# Mutating a minibinder against a Thermomonospora anti-sigma factor antagonist

The starting design is a 75-residue minibinder that lays two helices and their connecting loop against its target, an anti-sigma factor antagonist from Thermomonospora.

Target sequence: MESDRVRVSHRRVSDVTVIRIAGELDVDAVDEVTAAIDRARRSDDDRLVFDLGGLEFLDNMGLRALIAAWKHARAHGGAVHLAALRPNVRWVLDVTQLNAYLPIHADVEDAVRAATAASADAPAEAEWDET

Starting binder: SEFKEYREIFEFLIAAIDMLKDPNVSEEEKKIMVRNVFDVIEEYEEKKEDFSDEEKKEIDKLMDELMKVIEKMEQ

Predicted complex (target, then binder):
Amino acid sequence: MESDRVRVSHRRVSDVTVIRIAGELDVDAVDEVTAAIDRARRSDDDRLVFDLGGLEFLDNMGLRALIAAWKHARAHGGAVHLAALRPNVRWVLDVTQLNAYLPIHADVEDAVRAATAASADAPAEAEWDET
Amino acid sequence: SEFKEYREIFEFLIAAIDMLKDPNVSEEEKKIMVRNVFDVIEEYEEKKEDFSDEEKKEIDKLMDELMKVIEKMEQ
Repeated sequence: MESDRVRVSHRRVSDVTVIRIAGELDVDAVDEVTAAIDRARRSDDDRLVFDLGGLEFLDNMGLRALIAAWKHARAHGGAVHLAALRPNVRWVLDVTQLNAYLPIHADVEDAVRAATAASADAPAEAEWDET
Repeated sequence: SEFKEYREIFEFLIAAIDMLKDPNVSEEEKKIMVRNVFDVIEEYEEKKEDFSDEEKKEIDKLMDELMKVIEKMEQ
């Protein structure tokens, strides 16, 4: 079943795949969004930026799709970044501290820069893994 | 409402913990999330008397489920 309540598209920017998700990401949309992410990915180690500026609603079932993308990237040396989150979605990621696993950026340009630069000059891993 | 916010937080935490069972997730990453869960529980416990008995029962059910997921993750 296709959901008219979610819209997904993607584009390439440098070495980064930007995936735009707009509307409502809930149980009805998870299969469509998951399939769109799989089609957008150039390779298992692709660097993904999710443009979430149009994401109006996210529930726990929709969250599983984003976490699955993160787990896939981690298993294969890729990356996931989130961009342009609206306050209601940003709030829940901050409170649950999922922002520690899903880096959040103010806009897509910042996320693309971070994703592009991460392999070249990214000492943050050493500083953030101080545990 | 504050009740709906806590319900959403606990539902998100359950989903996050369940998804972090993957063998590629480090023990340190699991410990960080477990610590956050207990911080959220502590915050809720400080405010729970502001909620109705029915609201508290609903959150207690989610907290019980969350603890079961955490226990399975640590096995």

On the binder's first helix, F12 nestles among target L58, D59, N60, L63 and V92, while D18 forms a salt bridge with target R64. The loop lies by target W70 and K71, and the second helix meets target Q97 and Y101.

All structures and binding effects here are predicted by computer, not measured in a laboratory. Each candidate is made from, and compared with, the best design so far, called the template.

## Candidate 1: I9Y and E29D

Problem: Binder I9, in the first helix, rests on target W91 and V95. E29, in the second, pairs with target R74 and hydrogen-bonds to Y101. What follows from enlarging one and shortening the other?

Solution: The modelled interaction gets much weaker, and the template stays. No reliable pose emerges. Tyrosine may crowd its site, or aspartate may fall short of its partners.

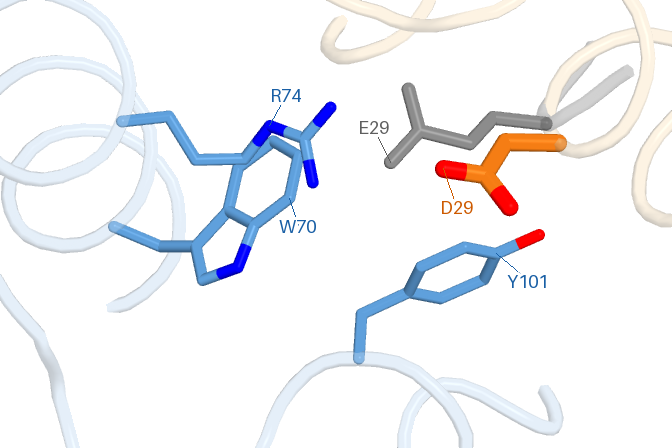
E29D near target W70, R74 and Y101, with the old side chain gray, the new one orange and target residues blue. Dashes in these pictures mark polar contacts in a single prediction; the text goes by what most predictions agree on, which may be fewer bonds.

## Candidate 2: I32A and E43D

Problem: In the binder's second helix, I32 grazes target Y101 and E43 has no lasting contact. Does trimming both matter?

Solution: The score is about level, so neither mutation is kept. Neither new residue holds onto the target, and there was probably little to lose.

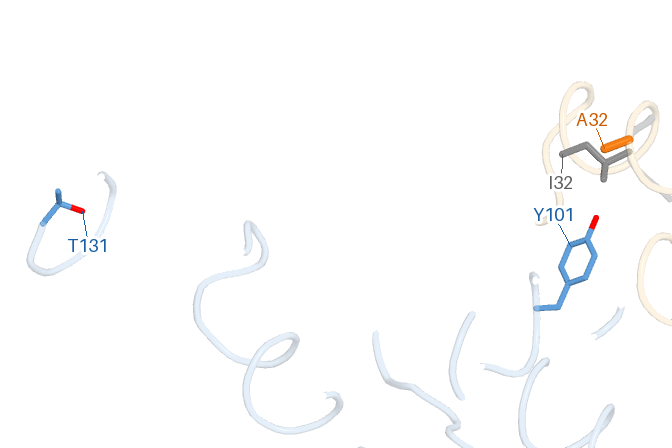
I32A beside target Y101 and T131.

## Candidate 3: I32A

Problem: What happens when binder I32, at the edge of target Y101, becomes alanine on its own?

Solution: Predicted binding is essentially unchanged, and the template stands. The faint contact disappears, suggesting that it contributes little.

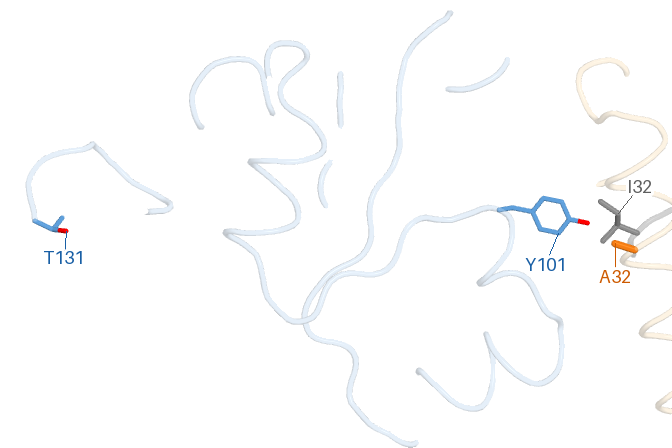
I32A alone, with target Y101 and T131.

## Candidate 4: E11K and V40Y

Problem: Binder E11, in the first helix, leans on target N60, and V40, in the second, just reaches V95. How do a charge reversal and an added ring fare?

Solution: The modelled interaction gets stronger, and this becomes the template. K11 still meets target N60, Y40 settles on V95, and binder N36 gains a hydrogen bond to V95's backbone. Better nonpolar coverage may help, as may lysine near the acidic target D59, but the effects cannot be separated.

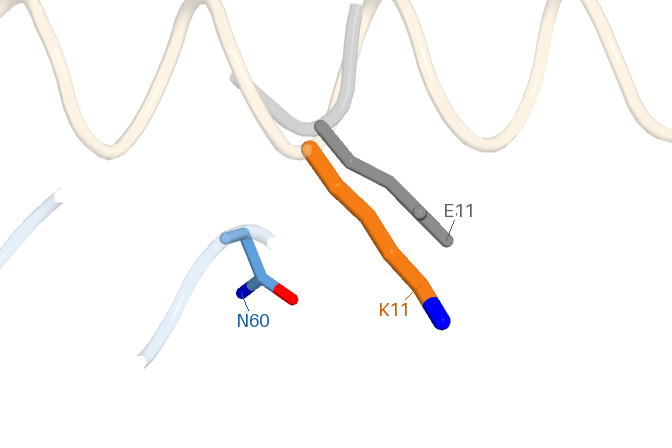
E11K next to target N60.

## Candidate 5: M19F and D22V

Problem: Binder M19, late in the first helix, now lies against target I67, W70, L98 and Y101. Loop residue D22 skims target W70, K71 and R74. Do phenylalanine and valine suit them?

Solution: The pair is far inferior by the score and is dropped. No trustworthy pose is found. A rigid ring may not fit where methionine bends, and valine removes a negative charge beside basic residues.

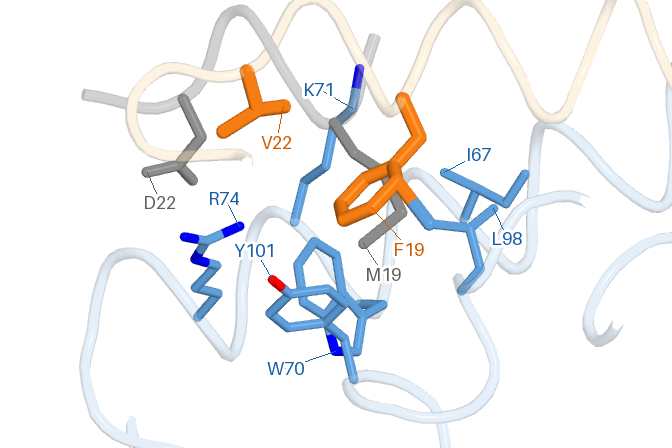
M19F and D22V with target I67, W70, K71, R74, L98 and Y101.

## Candidate 6: A15Q and D18Y

Problem: On the binder's first helix, A15 touches target R64, while D18 salt-bridges to R64 and hydrogen-bonds to K71 through backbone. What do larger side chains do here?

Solution: Modelled binding weakens sharply, and the template is retained. Q15 turns to target N60, and Y18 only brushes K71. Losing the salt bridge is a plausible cost, as is crowding at position 15.

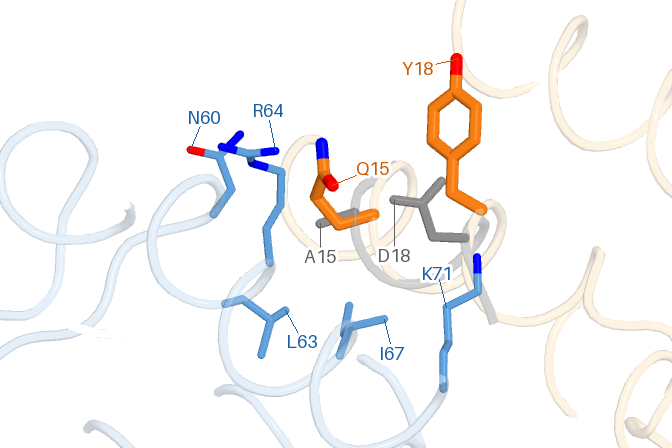
A15Q and D18Y near target N60, R64 and K71.

## Candidate 7: P23I

Problem: Binder P23, in the loop, has no steady partner on the target. What does isoleucine change?

Solution: The modelled interaction gets much stronger, giving a new template. I23 packs against target W70 and the pose shifts, bringing binder F12 onto target V89 and binder I17 onto target T96. Covering the tryptophan with a nonpolar group probably helps, and removing proline may also free the loop.

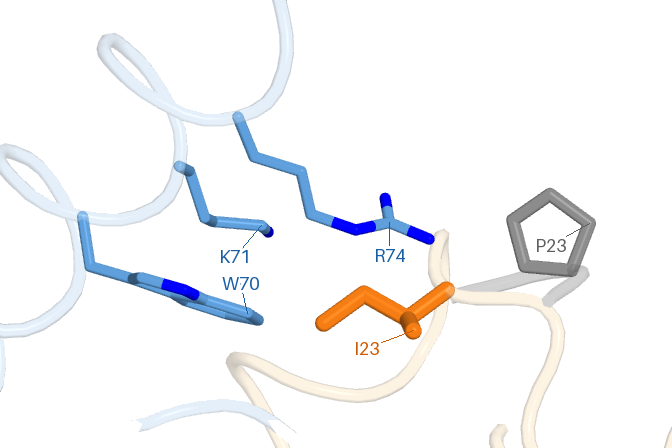
P23I by target W70, K71 and R74, with the old binder overlaid on the new pose.

## Candidate 8: F12Y and A15Q

Problem: Binder F12 is surrounded by target D59, N60, L63, V89 and V92, and A15 sits against R64. What comes of adding polar groups to both?

Solution: By the score this candidate is far inferior, and it is discarded. Yet Y12 hydrogen-bonds to target R86 and the backbone of L58, and Q15 touches N60 and R64. These added contacts do not explain the decline, though burying polar groups or crowding position 15 might.

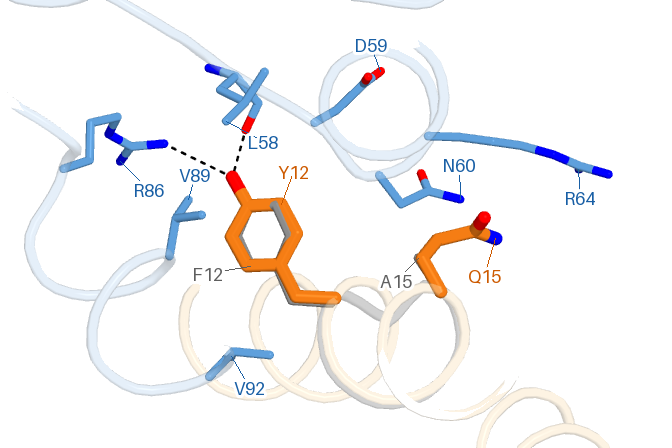
F12Y and A15Q among target L58, N60, R64, R86 and V92.

## Candidate 9: D18H and N36Y

Problem: Binder D18 pairs with target R64. N36, in the second helix, touches target V95 and hydrogen-bonds to its backbone. How do two rings compare?

Solution: Predicted binding becomes much weaker, so the template holds. H18 has no stable contact, while Y36 keeps the backbone bond and adds one to target Q97. The missing salt bridge is a likely contributor.

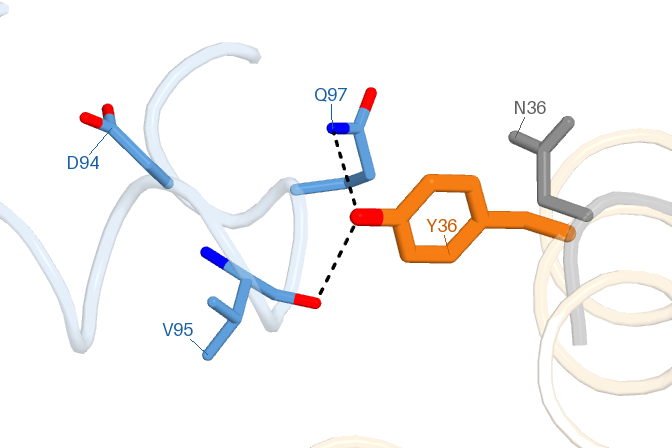
N36Y near target D94, V95 and Q97.

## Candidate 10: E29I

Problem: Binder E29 now touches target Q97 and Y101, hydrogen-bonding to the latter. What if it becomes nonpolar?

Solution: The modelled interaction stays about as strong, and the mutation is not adopted. I29 lies on target Y101, so nonpolar contact may compensate for the hydrogen bond.

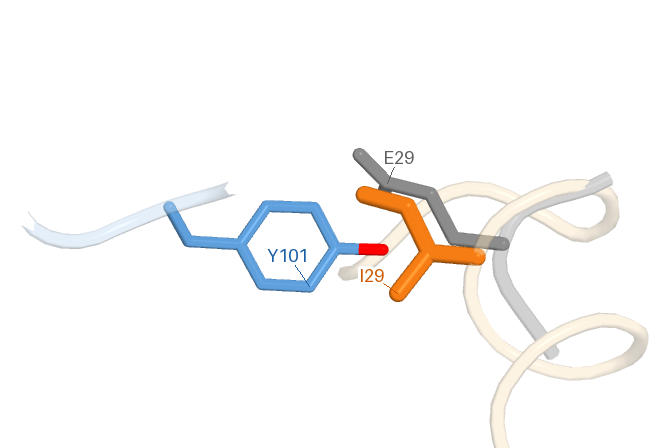
E29I beside target Y101.

## Candidate 11: I23N and E29S

Problem: Binder I23 covers target W70, and E29 meets Q97 and Y101. How do asparagine and serine perform?

Solution: They are inferior by the score and are set aside. N23 still reaches target W70, but S29 touches only Q97. A more polar partner for one aromatic ring, or lost contact with the other, could be responsible.

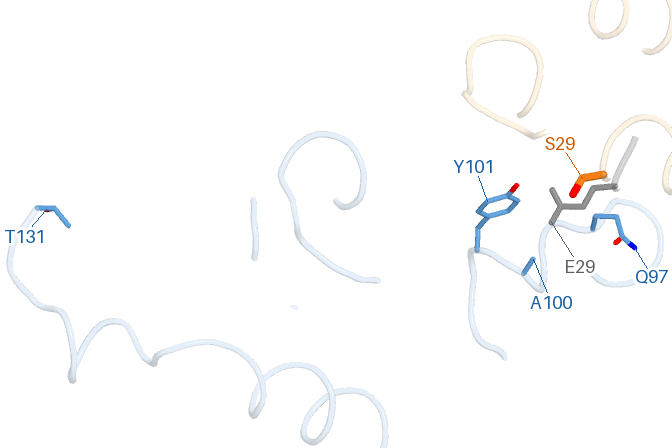
E29S with target Q97, A100 and Y101.

## Candidate 12: A15E and I23W

Problem: Binder A15 faces target R64, and I23 faces W70. What happens with an acid at the first site and tryptophan at the second?

Solution: The modelled interaction weakens greatly, leaving the template in place. E15 does salt-bridge to target R64, and W23 spreads across W70, K71, L98 and Y101. However, binder E29 and I32 lose contacts, suggesting that the added bulk displaces the second helix.

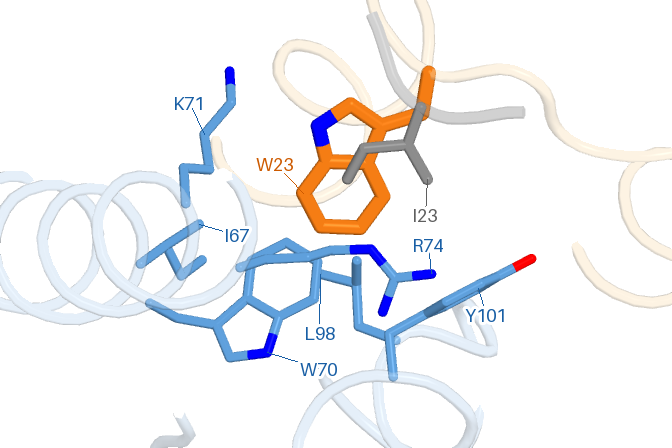
I23W among target W70, K71, L98 and Y101.

## Candidate 13: I9A and M33G

Problem: Binder I9 rests on target W91 and V92, and M33, in the second helix, on T96. What is the effect of cutting both back?

Solution: The score hardly moves, and the template carries on. Both new residues only graze the target, but binder L13 picks up target W91 and V95, perhaps making up the difference.

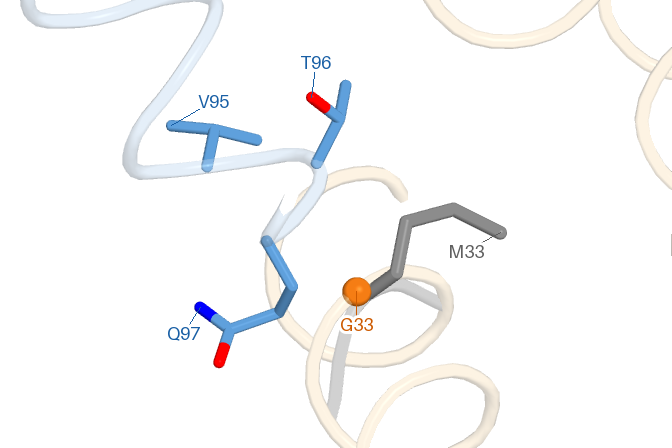
M33G near target V95, T96 and Q97.

## Candidate 14: A15P and E29R

Problem: Binder A15 adjoins target R64, and E29 contacts Q97 and Y101. How do proline and arginine fare?

Solution: This pair is far inferior by the score and is not kept. P15 meets target N60, and R29 hydrogen-bonds to Q97 but leaves Y101. Binder K11 and F12 lose contacts, consistent with proline distorting the first helix.

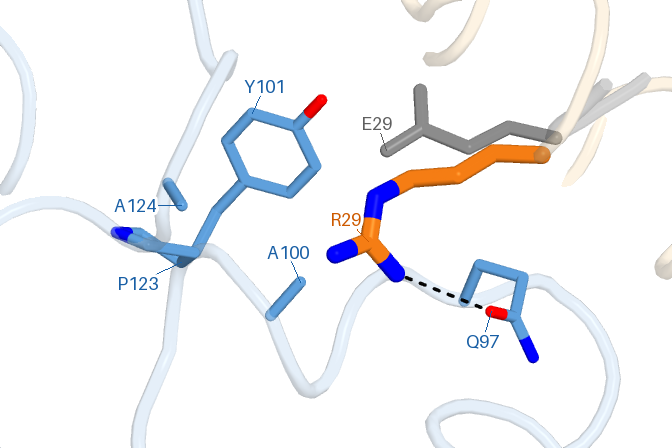
E29R with target Q97, A100 and Y101.

## Candidate 15: N24K

Problem: Binder loop residue N24 makes only glancing contact with target Y101. Does a positive charge matter here?

Solution: Predicted binding is much the same, so N24 remains. K24 is equally peripheral and apparently finds no steady acidic partner.

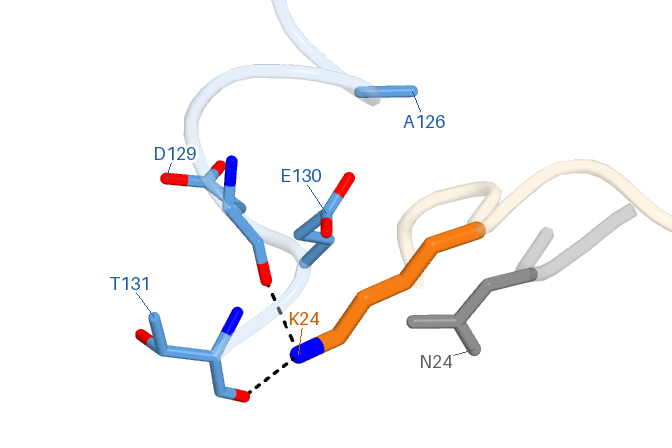
N24K with target A126, D129, E130 and T131.

## Candidate 16: N36Y

Problem: Binder N36 hydrogen-bonds to the backbone of target V95. What does tyrosine do here unaccompanied?

Solution: The modelled interaction gets weaker, and asparagine stays. Y36 retains the bond and adds contact with target Q97, so the contacts leave the loss unexplained. The decline is smaller than in candidate 9, suggesting that D18H carried its own cost.

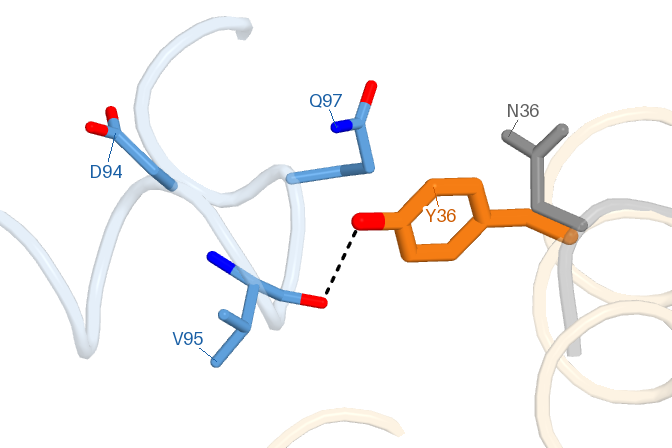
N36Y alone, beside target D94, V95 and Q97.

## Candidate 17: L13I

Problem: Binder L13, in the first helix, lightly touches target V92, V95 and T96. Does moving its branch point matter?

Solution: The score shows no real difference, and the template is unchanged. I13 sits on target V92, and either nonpolar shape seems to serve.

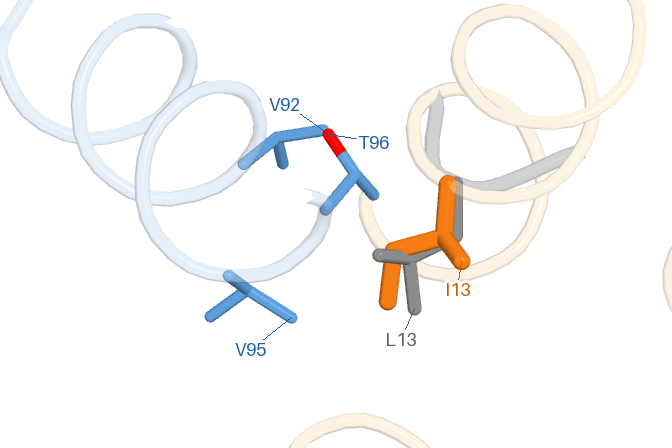
L13I near target V92, V95 and T96.

## Candidate 18: E5M and E29F

Problem: Binder E5, early in the first helix, now lacks a steady contact, while E29 meets target Q97 and Y101. What follows when both acids become nonpolar?

Solution: The result is superior by the score and becomes the template. M5 brushes target W91, F29 packs on Y101, and binder I9 and L13 gain contact with target V95. Ring-against-ring packing is a plausible benefit, though neither mutation is tested alone.

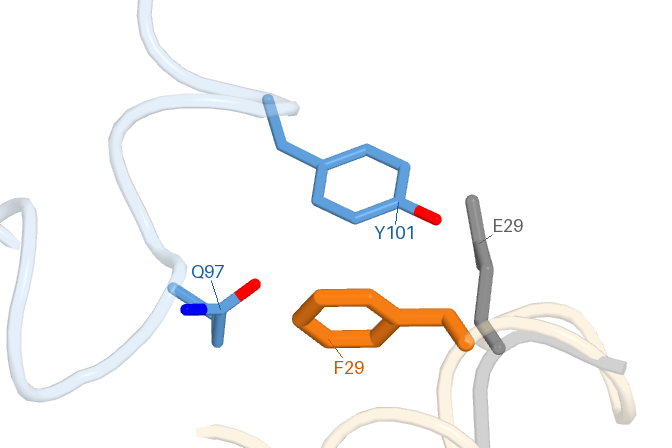
E29F beside target Q97 and Y101.

## The resulting design

Candidate 18 is the best overall, carrying E5M, E11K, P23I, E29F and V40Y. It is far superior to the start by the score, and its interface is predicted with confidence.

Final binder: SEFKMYREIFKFLIAAIDMLKDINVSEEFKKIMVRNVFDYIEEYEEKKEDFSDEEKKEIDKLMDELMKVIEKMEQ

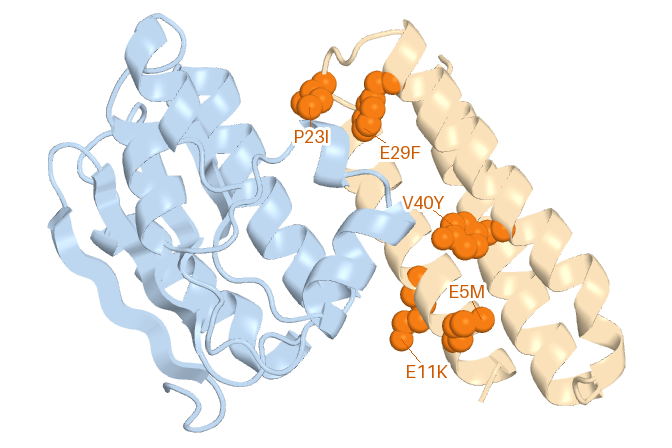
The final complex, with the target pale blue, the binder pale orange and the mutated side chains as orange spheres.

## What this target wants

The predictions favor nonpolar cover for the target's aromatic and aliphatic patches. The clearest single gain is binder I23 on target W70. Binder F29 on target Y101 and Y40 on target V95 also belong to improved designs, though each arrives with a second mutation.

The favored first helix keeps F12 against target L63 and V92, a small A15 beside R64, and a flexible M19 against I67. Polar anchors remain too: acidic D18 for target R64, acidic D22 for K71, and a compact N36 for the backbone of V95. Binder positions 13, 24, 32 and 43 tolerate the changes tried.

The predictions argue against tyrosine at binder position 36. They also discourage replacing A15 or removing the charge of D18, although that evidence comes entirely from paired mutations. Extra hydrogen bonds and salt bridges appear in several inferior candidates, so a side chain's fit seems to matter more than how many contacts it adds.